The target is a type II toxin-antitoxin system VapC family toxin.

Target sequence: MYILDTDHLSLIQRNGQEGRRIISRLEILEKEEVAVTIITYEEQIRGRLSVISRAKSLDEQLLAYQWLQQLLDNYRSIAIIPFNRTAGLEYRKVSLKI

Starting binder sequence: MSESERRSKREIRSVRRELQDLQDSWRSNPDRSSSSSKREALRLLQQLEKQLNAIAKRNPEVSILVFLASQAIEGFLQEVLSS

Backbone model:
């Protein structure tokens, strides 16, 4: 099981050489061999909800909800690591430092 | 690796090149912070996402590559939204 954390996804999202190296290593894996944490999914959901809340016209609303639907579609085939006690303890350490 | 899988990988690489071209064009656009420029970028990004999803539906064996390409789109999406 290869777990993509926020740092891995950030490198991929920058679309640079480091991200391409990660992609090359992952391209031979089956979908069941790669997972993303639920915290990462929540962060992306928050972004989509923010787009919806800022939409002022019907056209903007249509686009914003299409982006929300797109996020669901992107994650249909990817395993999600649930929020367990270990993950919760780590999350609280980061939150307290805010 | 099947011919269908090889074709899907070529299609995904093509989407990634289109994404790079869109990023380069947008970053050199002096009017990129305007509402119309952002809306157009978001629309083009949505088209790329739809292309990726269609690929994954036809060829589930490349779903990891589709997900990773969609993460590259996510990075540019956040860049557009923050400008």
């Amino acid at each position: 099981m290869y777990i993509l954390d926020t740092d891995h996804l950030s490198l991929i999202q920058r679309n640079g050489q480091e991200g391409r190296r990660i992609i090359s290593r992952l391209e031979i894996l089956e979908k069941e061999e790669v997972a993303v944490t639920i915290i990462t999914y929540e962060e992306q959901i928050r972004g989509r909800l923010s787009v919806i809340s800022r939409a002022k016209s019907l056209d903007e609303q249509l686009l914003a909800y299409q982006w929300l639907q797109q996020l669901l579609d992107n994650y249909r085939s990817i395993a999600i690591i649930p929020f367990n006690r270990t993950a919760g303890l780590e999350y609280r350490k980061v939150s307290l430092k805010i | 690796m099947s011919e269908s899988e090889r074709r899907s990988k070529r299609e995904i690489r093509s989407v990634r090149r289109e994404l790079q071209d869109l990023q380069d064009s947008w970053r050199s656009n002096p009017d990129r912070s305007s509402s119309s420029s952002k809306r157009e970028a978001l629309r083009l990004l949505q088209q790329l996402e739809k292309q990726l999803n269609a690929i994954a539906k036809r060829n589930p064996e490349v779903s990891i590559l589709v997900f990773l390409a969609s993460q590259a789109i996510e990075g540019f999406l956040q860049e557009v939204l923050s400008s």

All structures and binding changes described here come from computation, and none has been observed experimentally.

## Candidate 1: Q46->W and Q71->M

With Q46->W in the binder's second helix and Q71->M in its third, predicted affinity is lower. W46 spreads beyond target W67 onto L63, Q66 and Q70. M71, however, only rests against target Q44, whereas glutamine touched L9 and hydrogen-bonded to Q13 and Q44. Losing those polar partners may outweigh the wider aromatic contact.

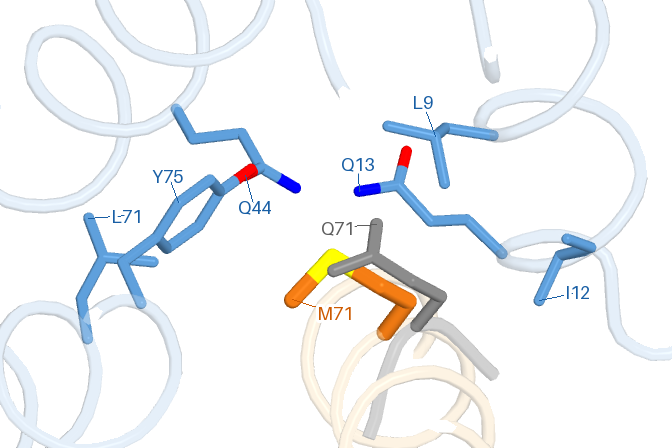
Q71->M near target L9, Q13 and Q44, with the old side chain in gray, the new one in orange and target residues in blue. Dashes in these pictures mark polar contacts in a single prediction; the description keeps to bonds found in a majority of the models.

## Candidate 2: L42->Y and R43->K

The second-helix swaps L42->Y and R43->K leave computed binding essentially unchanged. Tyrosine lies against target L63 just as leucine did, and neither basic residue at 43 holds a lasting contact. The starting sequence remains the working design.

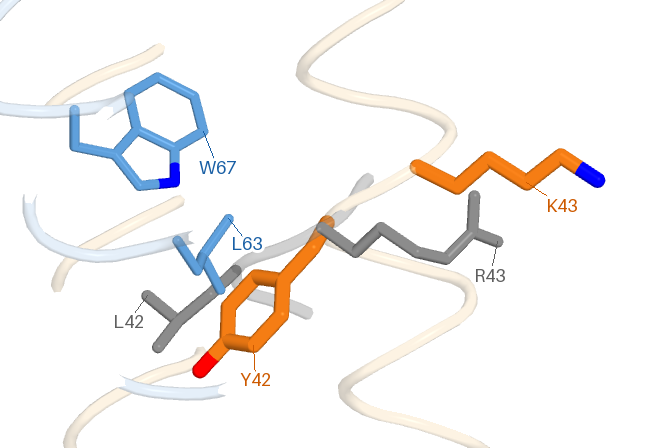
L42->Y and R43->K beside target L63 and W67.

## Candidate 3: I64->F and L65->E

When the third helix takes I64->F and L65->E, the modelled interface deteriorates. F64 adds target L26 to the K31 and V34 contacts of isoleucine. E65 still lies against target E27 but now brings like charges together, a plausible source of the penalty. Binder N53 also loses its hydrogen bond to target Q70.

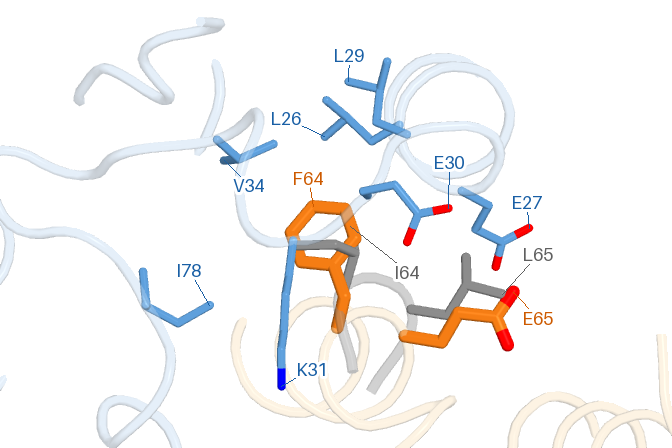
I64->F and L65->E near target L26, E27, K31 and V34.

## Candidate 4: L19->Q, K50->E and E74->L

This candidate combines L19->Q, K50->E and E74->L, one swap per helix, and is inferior by the score. Q19 turns a glancing contact with target N15 into a hydrogen bond, while position 50 stays unengaged. L74 settles against target W67, giving up glutamate's contact with Q13 and its salt bridge to R48. Leaving that arginine without its partner may be the cost.

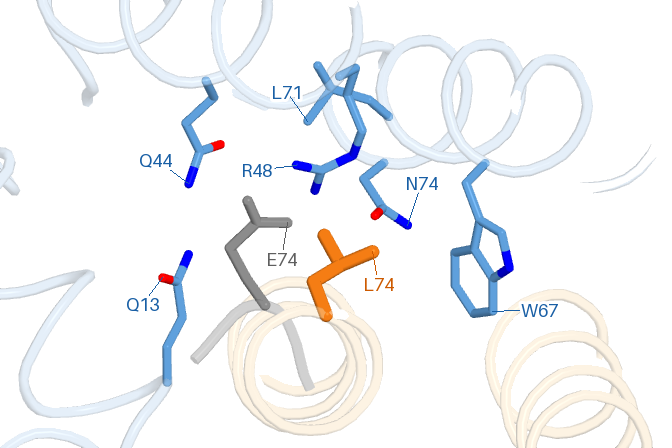
E74->L among target Q13, R48 and W67.

## Candidate 5: Q23->L, E49->S and G75->L

Predicted affinity holds level with Q23->L, E49->S and G75->L. In the first helix, L23 cannot keep glutamine's hydrogen bond to target N15. The short S49 loses target W67 but hydrogen-bonds to Q70, and L75 covers target Q13, which glycine only grazed. These gains and losses may cancel.

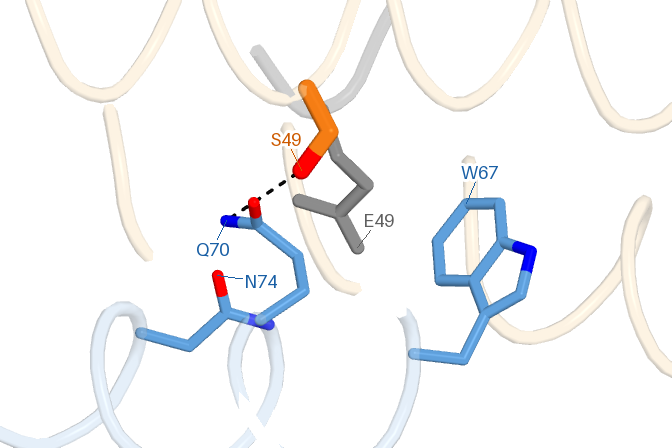
E49->S near target W67 and Q70.

## Candidate 6: K9->R, L65->H and F67->Y

After K9->R, L65->H and F67->Y, the modelled interface is neither better nor worse. Position 9 still only brushes target E27, while H65 keeps leucine's contact with E27 and adds a hydrogen bond to its backbone. Y67 retains the ring's contacts with target V36, Y75 and I78, reaches L4 and hydrogen-bonds to Y75. The extra bonds may merely repay the cost of taking polar groups out of water.

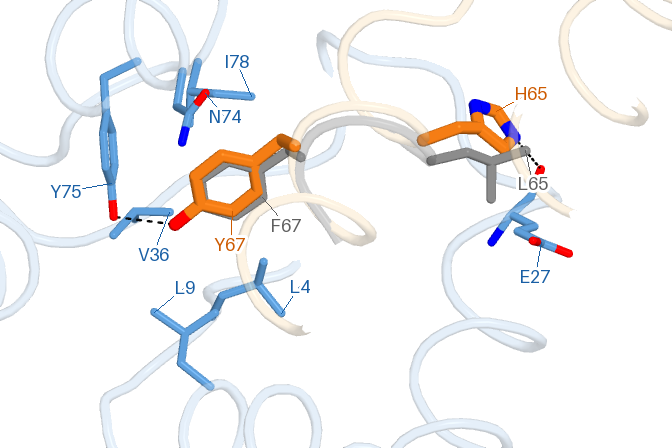
F67->Y and L65->H with target L4, E27, V36, Y75 and I78.

## Candidate 7: E49->R and I64->M

With E49->R and I64->M, computed binding goes up. R49 lies along target W67 and Q70 as glutamate did, though a positive side chain may suit the tryptophan ring better. The flexible M64 reaches target L26 as well as K31 and V34. In the first helix, binder R13 and R16 form salt bridges to target E27. Neither swap can be credited alone, and both enter the working design.

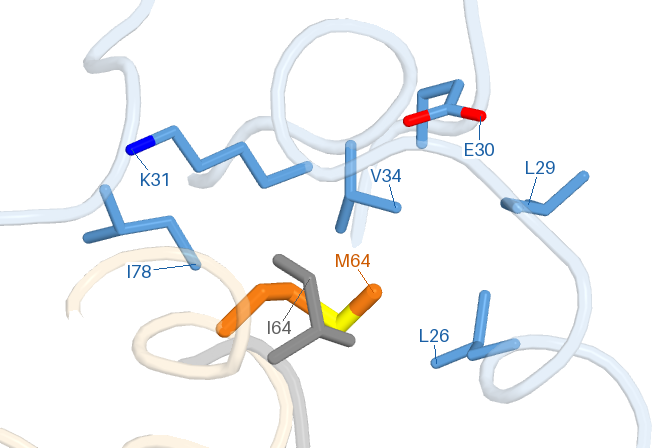
I64->M beside target L26, K31 and V34.

## Candidate 8: Q23->N and S70->N

The pair Q23->N and S70->N is superior by the score. N23 preserves the hydrogen bond to target N15 with a shorter side chain. In the third helix, serine hardly reached target N74, whereas N70 rests against it and forms a hydrogen bond, a natural pairing of amides. Binder R27 also gains a bond to the backbone of target R14. Both swaps are carried forward.

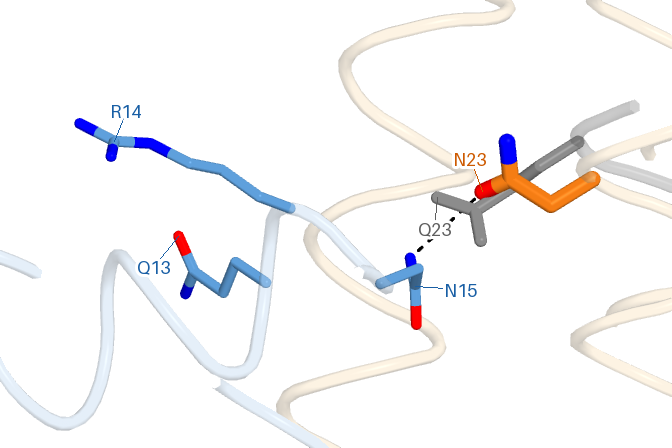
Q23->N near target Q13, R14 and N15.

## Candidate 9: R16->Q and R49->K

R16->Q together with R49->K makes no appreciable difference to predicted affinity. Q16 largely withdraws from target I23, and K49 keeps target Q70 but loses W67. Those arginine contacts appear dispensable in this combination, but the working design retains both arginines.

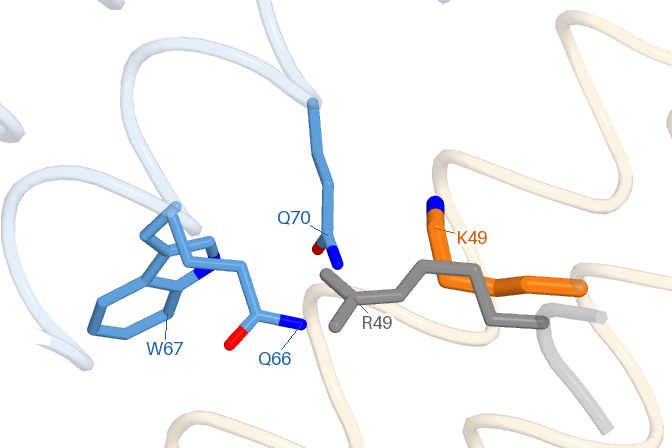
R49->K beside target Q66, W67 and Q70.

## Candidate 10: R27->M and G75->N

The modelled interface deteriorates sharply with R27->M and G75->N. Methionine cannot replace arginine's hydrogen bond to the backbone of target R14. N75 presses against target Q13 and bonds to its backbone, but binder Q71 loses target L9, and the backbone of binder A72 loses its bond to target N15. The lost arginine, a disturbed third helix, or both could be responsible.

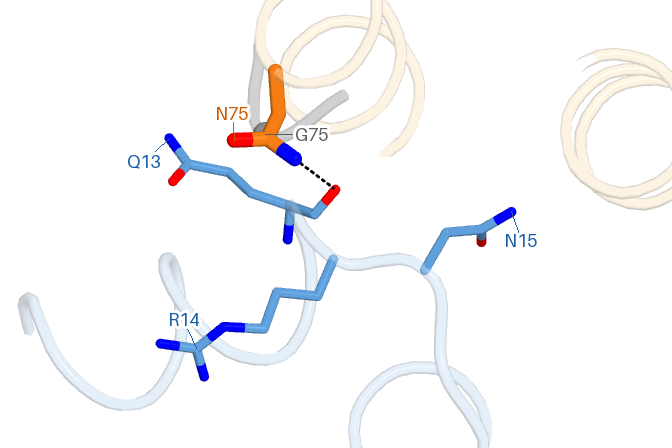
G75->N next to target Q13, R14 and N15.

## Candidate 11: Q46->D, A72->E and Q78->D

Three acidic swaps, Q46->D, A72->E and Q78->D, give a higher predicted affinity. D46 hydrogen-bonds to target Q66, as glutamine did in the working design. E72 keeps the backbone bond to target N15 and extends to I23. D78 replaces a faint contact with target Q13 by a salt bridge to R48, joining binder E74 at that arginine. This charge pairing is a likely contributor, and all three swaps join the working design.

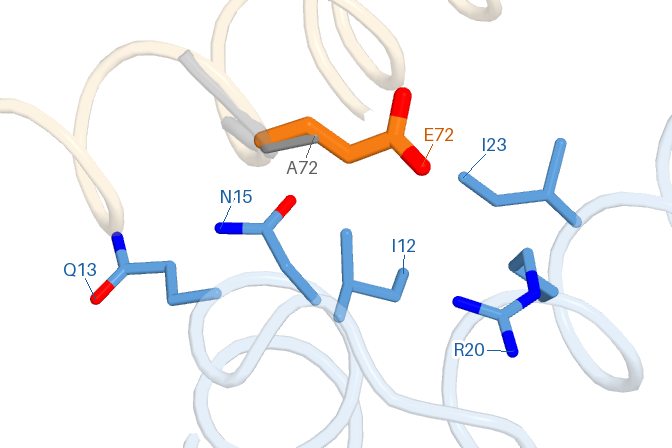
A72->E near target N15, R20 and I23.

## Candidate 12: R27->M, R49->M and Q71->R

Computed binding goes down with R27->M, R49->M and Q71->R. M27 again forfeits the bond to the backbone of target R14. M49 still lies on target W67 and Q70 but cannot hydrogen-bond to the latter. R71 keeps target L9 and Q44 while trading the Q13 bond for one to N74. Each swap removes an existing polar contact, so the cause cannot be narrowed to one.

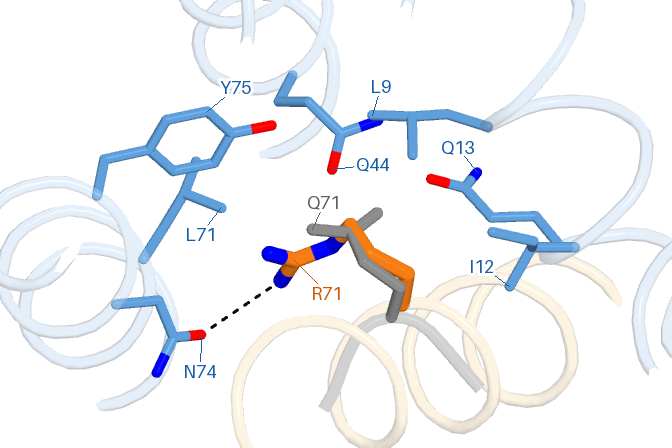
Q71->R among target L9, Q13, Q44 and N74.

## Candidate 13: E72->R and E74->I

A candidate carrying E72->R and E74->I is on a par with the working design by the score. Despite the reversed charge, R72 keeps the contacts with target N15 and I23 and adds a side-chain bond to N15. I74 exchanges the salt bridge to target R48 for contact with W67. Unlike in candidate 4, binder D78 is available to pair with R48, which may explain the tolerance.

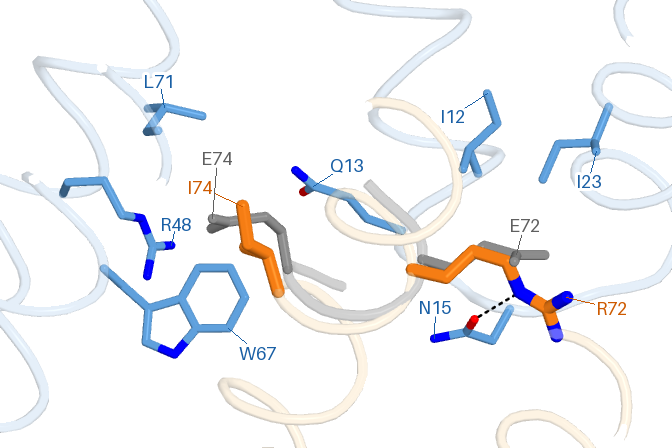
E72->R and E74->I with target N15, I23, R48 and W67.

## Candidate 14: E72->D and D78->T

With E72->D and D78->T, predicted affinity is much lower. The shorter D72 gains a side-chain hydrogen bond to target N15 but no longer reaches I23. Neutral T78 loses the salt bridge to target R48 and finds no other partner. This supports a role for the acid at 78, although the aspartate at 72 may share the cost.

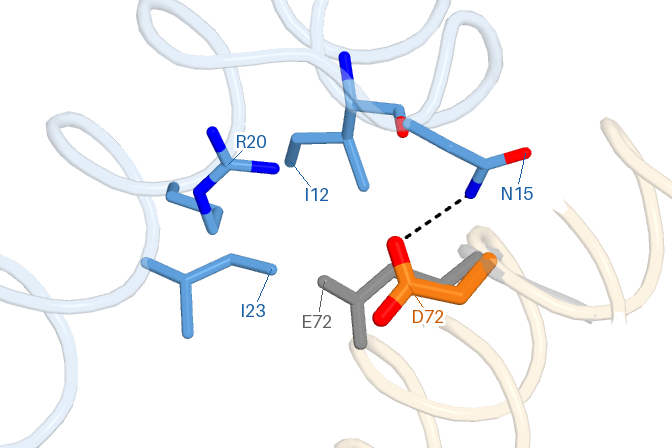
D72 replacing glutamate (E72->D) near target N15, R20 and I23.

## Candidate 15: R13->K, R49->L and E61->V

The combination of R13->K, R49->L and E61->V is far inferior by the score. K13 fails to keep the salt bridge to target E27, though binder R16 forms one. L49 only skims target W67 and Q70, losing the hydrogen bond to Q70. In the loop before the third helix, V61 removes a charge that sat near target E30 and E32, but nearby binder P60 and S63 lose their bonds to target K31 and S77. These scattered losses probably outweigh any relief from repulsion.

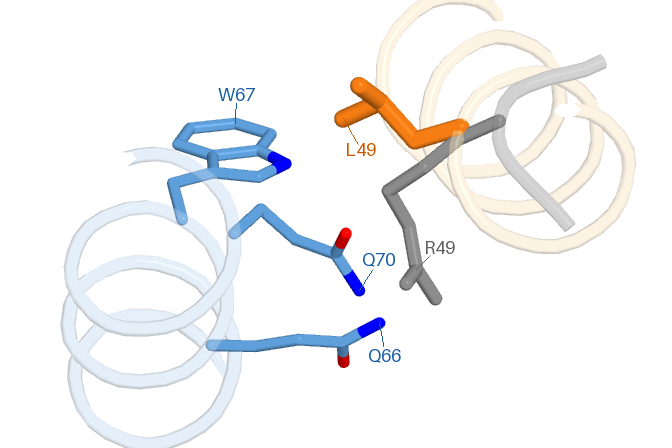
R49->L near target Q66, W67 and Q70.

## Candidate 16: E61->D and M64->I

Computed binding stays about the same after E61->D and M64->I. The shorter D61 no longer sits close to target E30 and E32, while I64 keeps target K31 and V34 but loses L26. Reduced repulsion may offset the reduced packing, or methionine may offer little over isoleucine. The working design keeps E61 and M64.

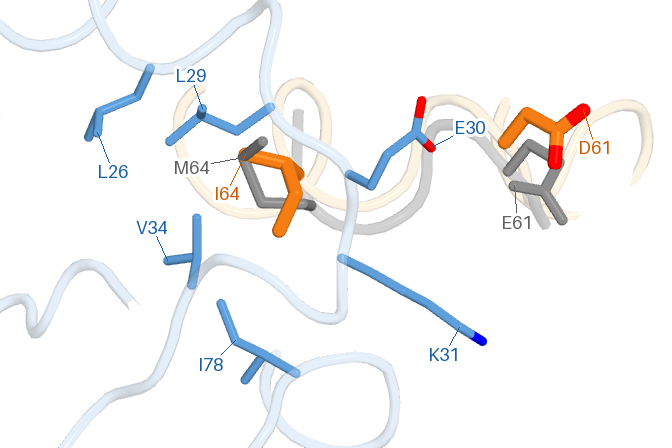
M64->I and E61->D near target L26, E30, K31 and V34.

## Candidate 17: Q20->T and E72->A

Q20->T and E72->A leave the modelled interface comparable to that of the working design. Position 20, in the first helix, shifts its hydrogen bond from target R20 to N15. A72 rests against target N15, without the backbone bond or the I23 contact. Glutamate at 72 therefore seems inessential, which points toward D46 or D78 as the source of the gain in candidate 11.

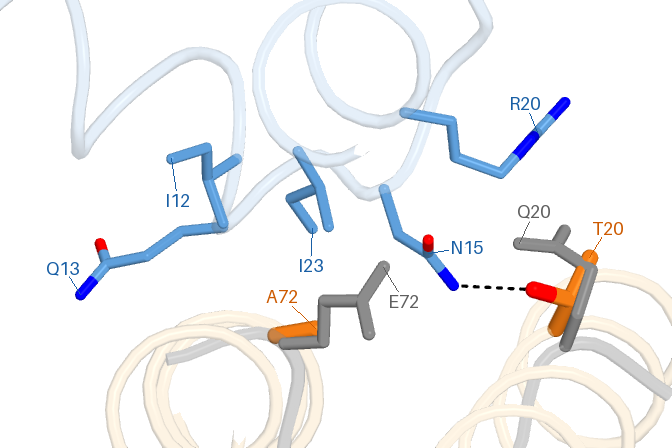
E72->A and Q20->T around target N15, R20 and I23.

## Candidate 18: R13->Y, L19->Q and F76->Y

Under R13->Y, L19->Q and F76->Y, computed binding goes down steeply. Y13 touches target E27 but cannot form arginine's salt bridge, and Q19 loses even leucine's faint contact with target N15. Y76 gains packing and a hydrogen bond at N15, yet binder R27, D46 and P60 all lose bonds to the target. As in candidate 15, a salt bridge from binder R16 to target E27 does not rescue a design lacking R13.

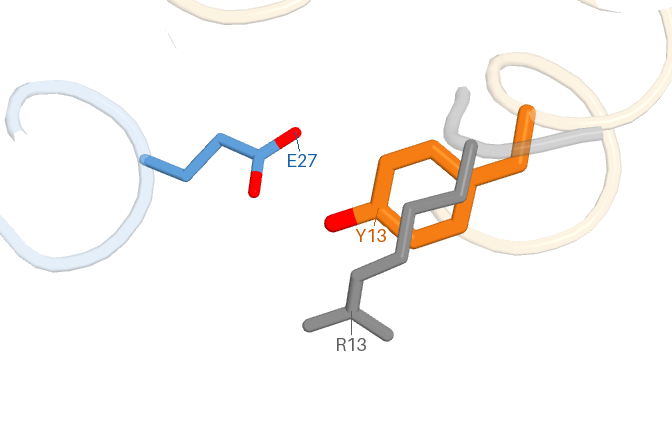
R13->Y beside target E27.

## Candidate 19: Q20->N and F67->Q

Predicted affinity is far lower with Q20->N and F67->Q. N20 falls short of the hydrogen bond to target R20. Q67 keeps target Y75 and I78, touches Q44 and bonds to N74, but loses the ring's contacts with L9 and V36. Since threonine at 20 and tyrosine at 67 were tolerated earlier, putting a polar amide in this largely hydrophobic pocket is the likelier cause.

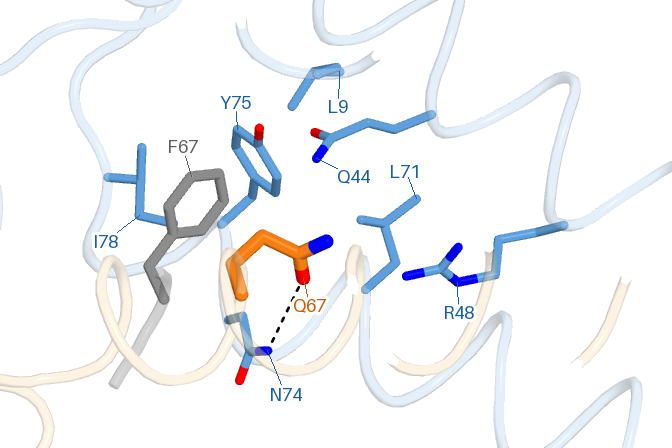
F67->Q among target L9, Q44, N74, Y75 and I78.

## The resulting design

Candidate 11 is the best overall and is far superior to the starting binder by the score. It carries Q23->N, Q46->D, E49->R, I64->M, S70->N, A72->E and Q78->D.

Final binder sequence: MSESERRSKREIRSVRRELQDLNDSWRSNPDRSSSSSKREALRLLDQLRKQLNAIAKRNPEVSMLVFLANQEIEGFLDEVLSS

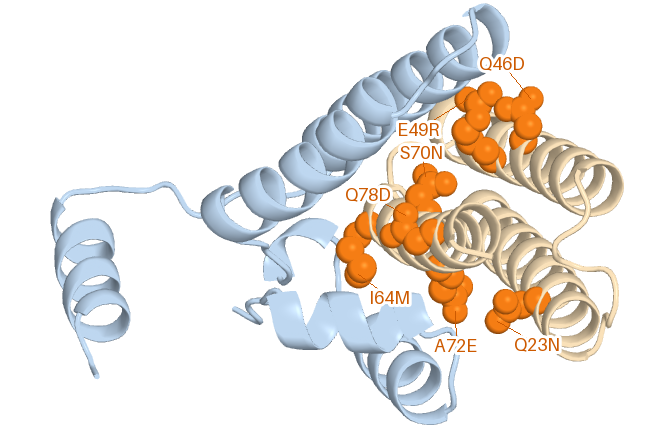
The whole final complex, with the target in pale blue, the binder in pale orange and side chains that differ from the start as orange spheres.

## What the predictions favor

The binder's third helix carries most of the modelled interface. The predictions favor an aromatic ring at 67 against target V36, Y75 and I78, with methionine or isoleucine at 64 and leucine at 68 covering the neighboring hydrophobic surface. They favor amides at 70 and 71 for hydrogen bonds to target N74, Q13 and Q44, and acidic side chains facing target R48, particularly aspartate at 78. Binder I73 and L77 lie against target W67, though neither was varied.

On the other helices, the favored pattern is arginine at 13 for target E27, arginine at 27 for the backbone of target R14, and a long basic side chain at 49 beside target Q70. Positions 42 and 43 accept similar residues, and 72 accepts alanine, glutamate or arginine.

The predictions argue against an acid at 65 beside target E27, a nonaromatic polar residue at 67, a purely hydrophobic residue at 49, and removing the acid at 78. Because every candidate combines swaps, these preferences are inferences, and added contacts often bring no predicted gain when established ones are lost.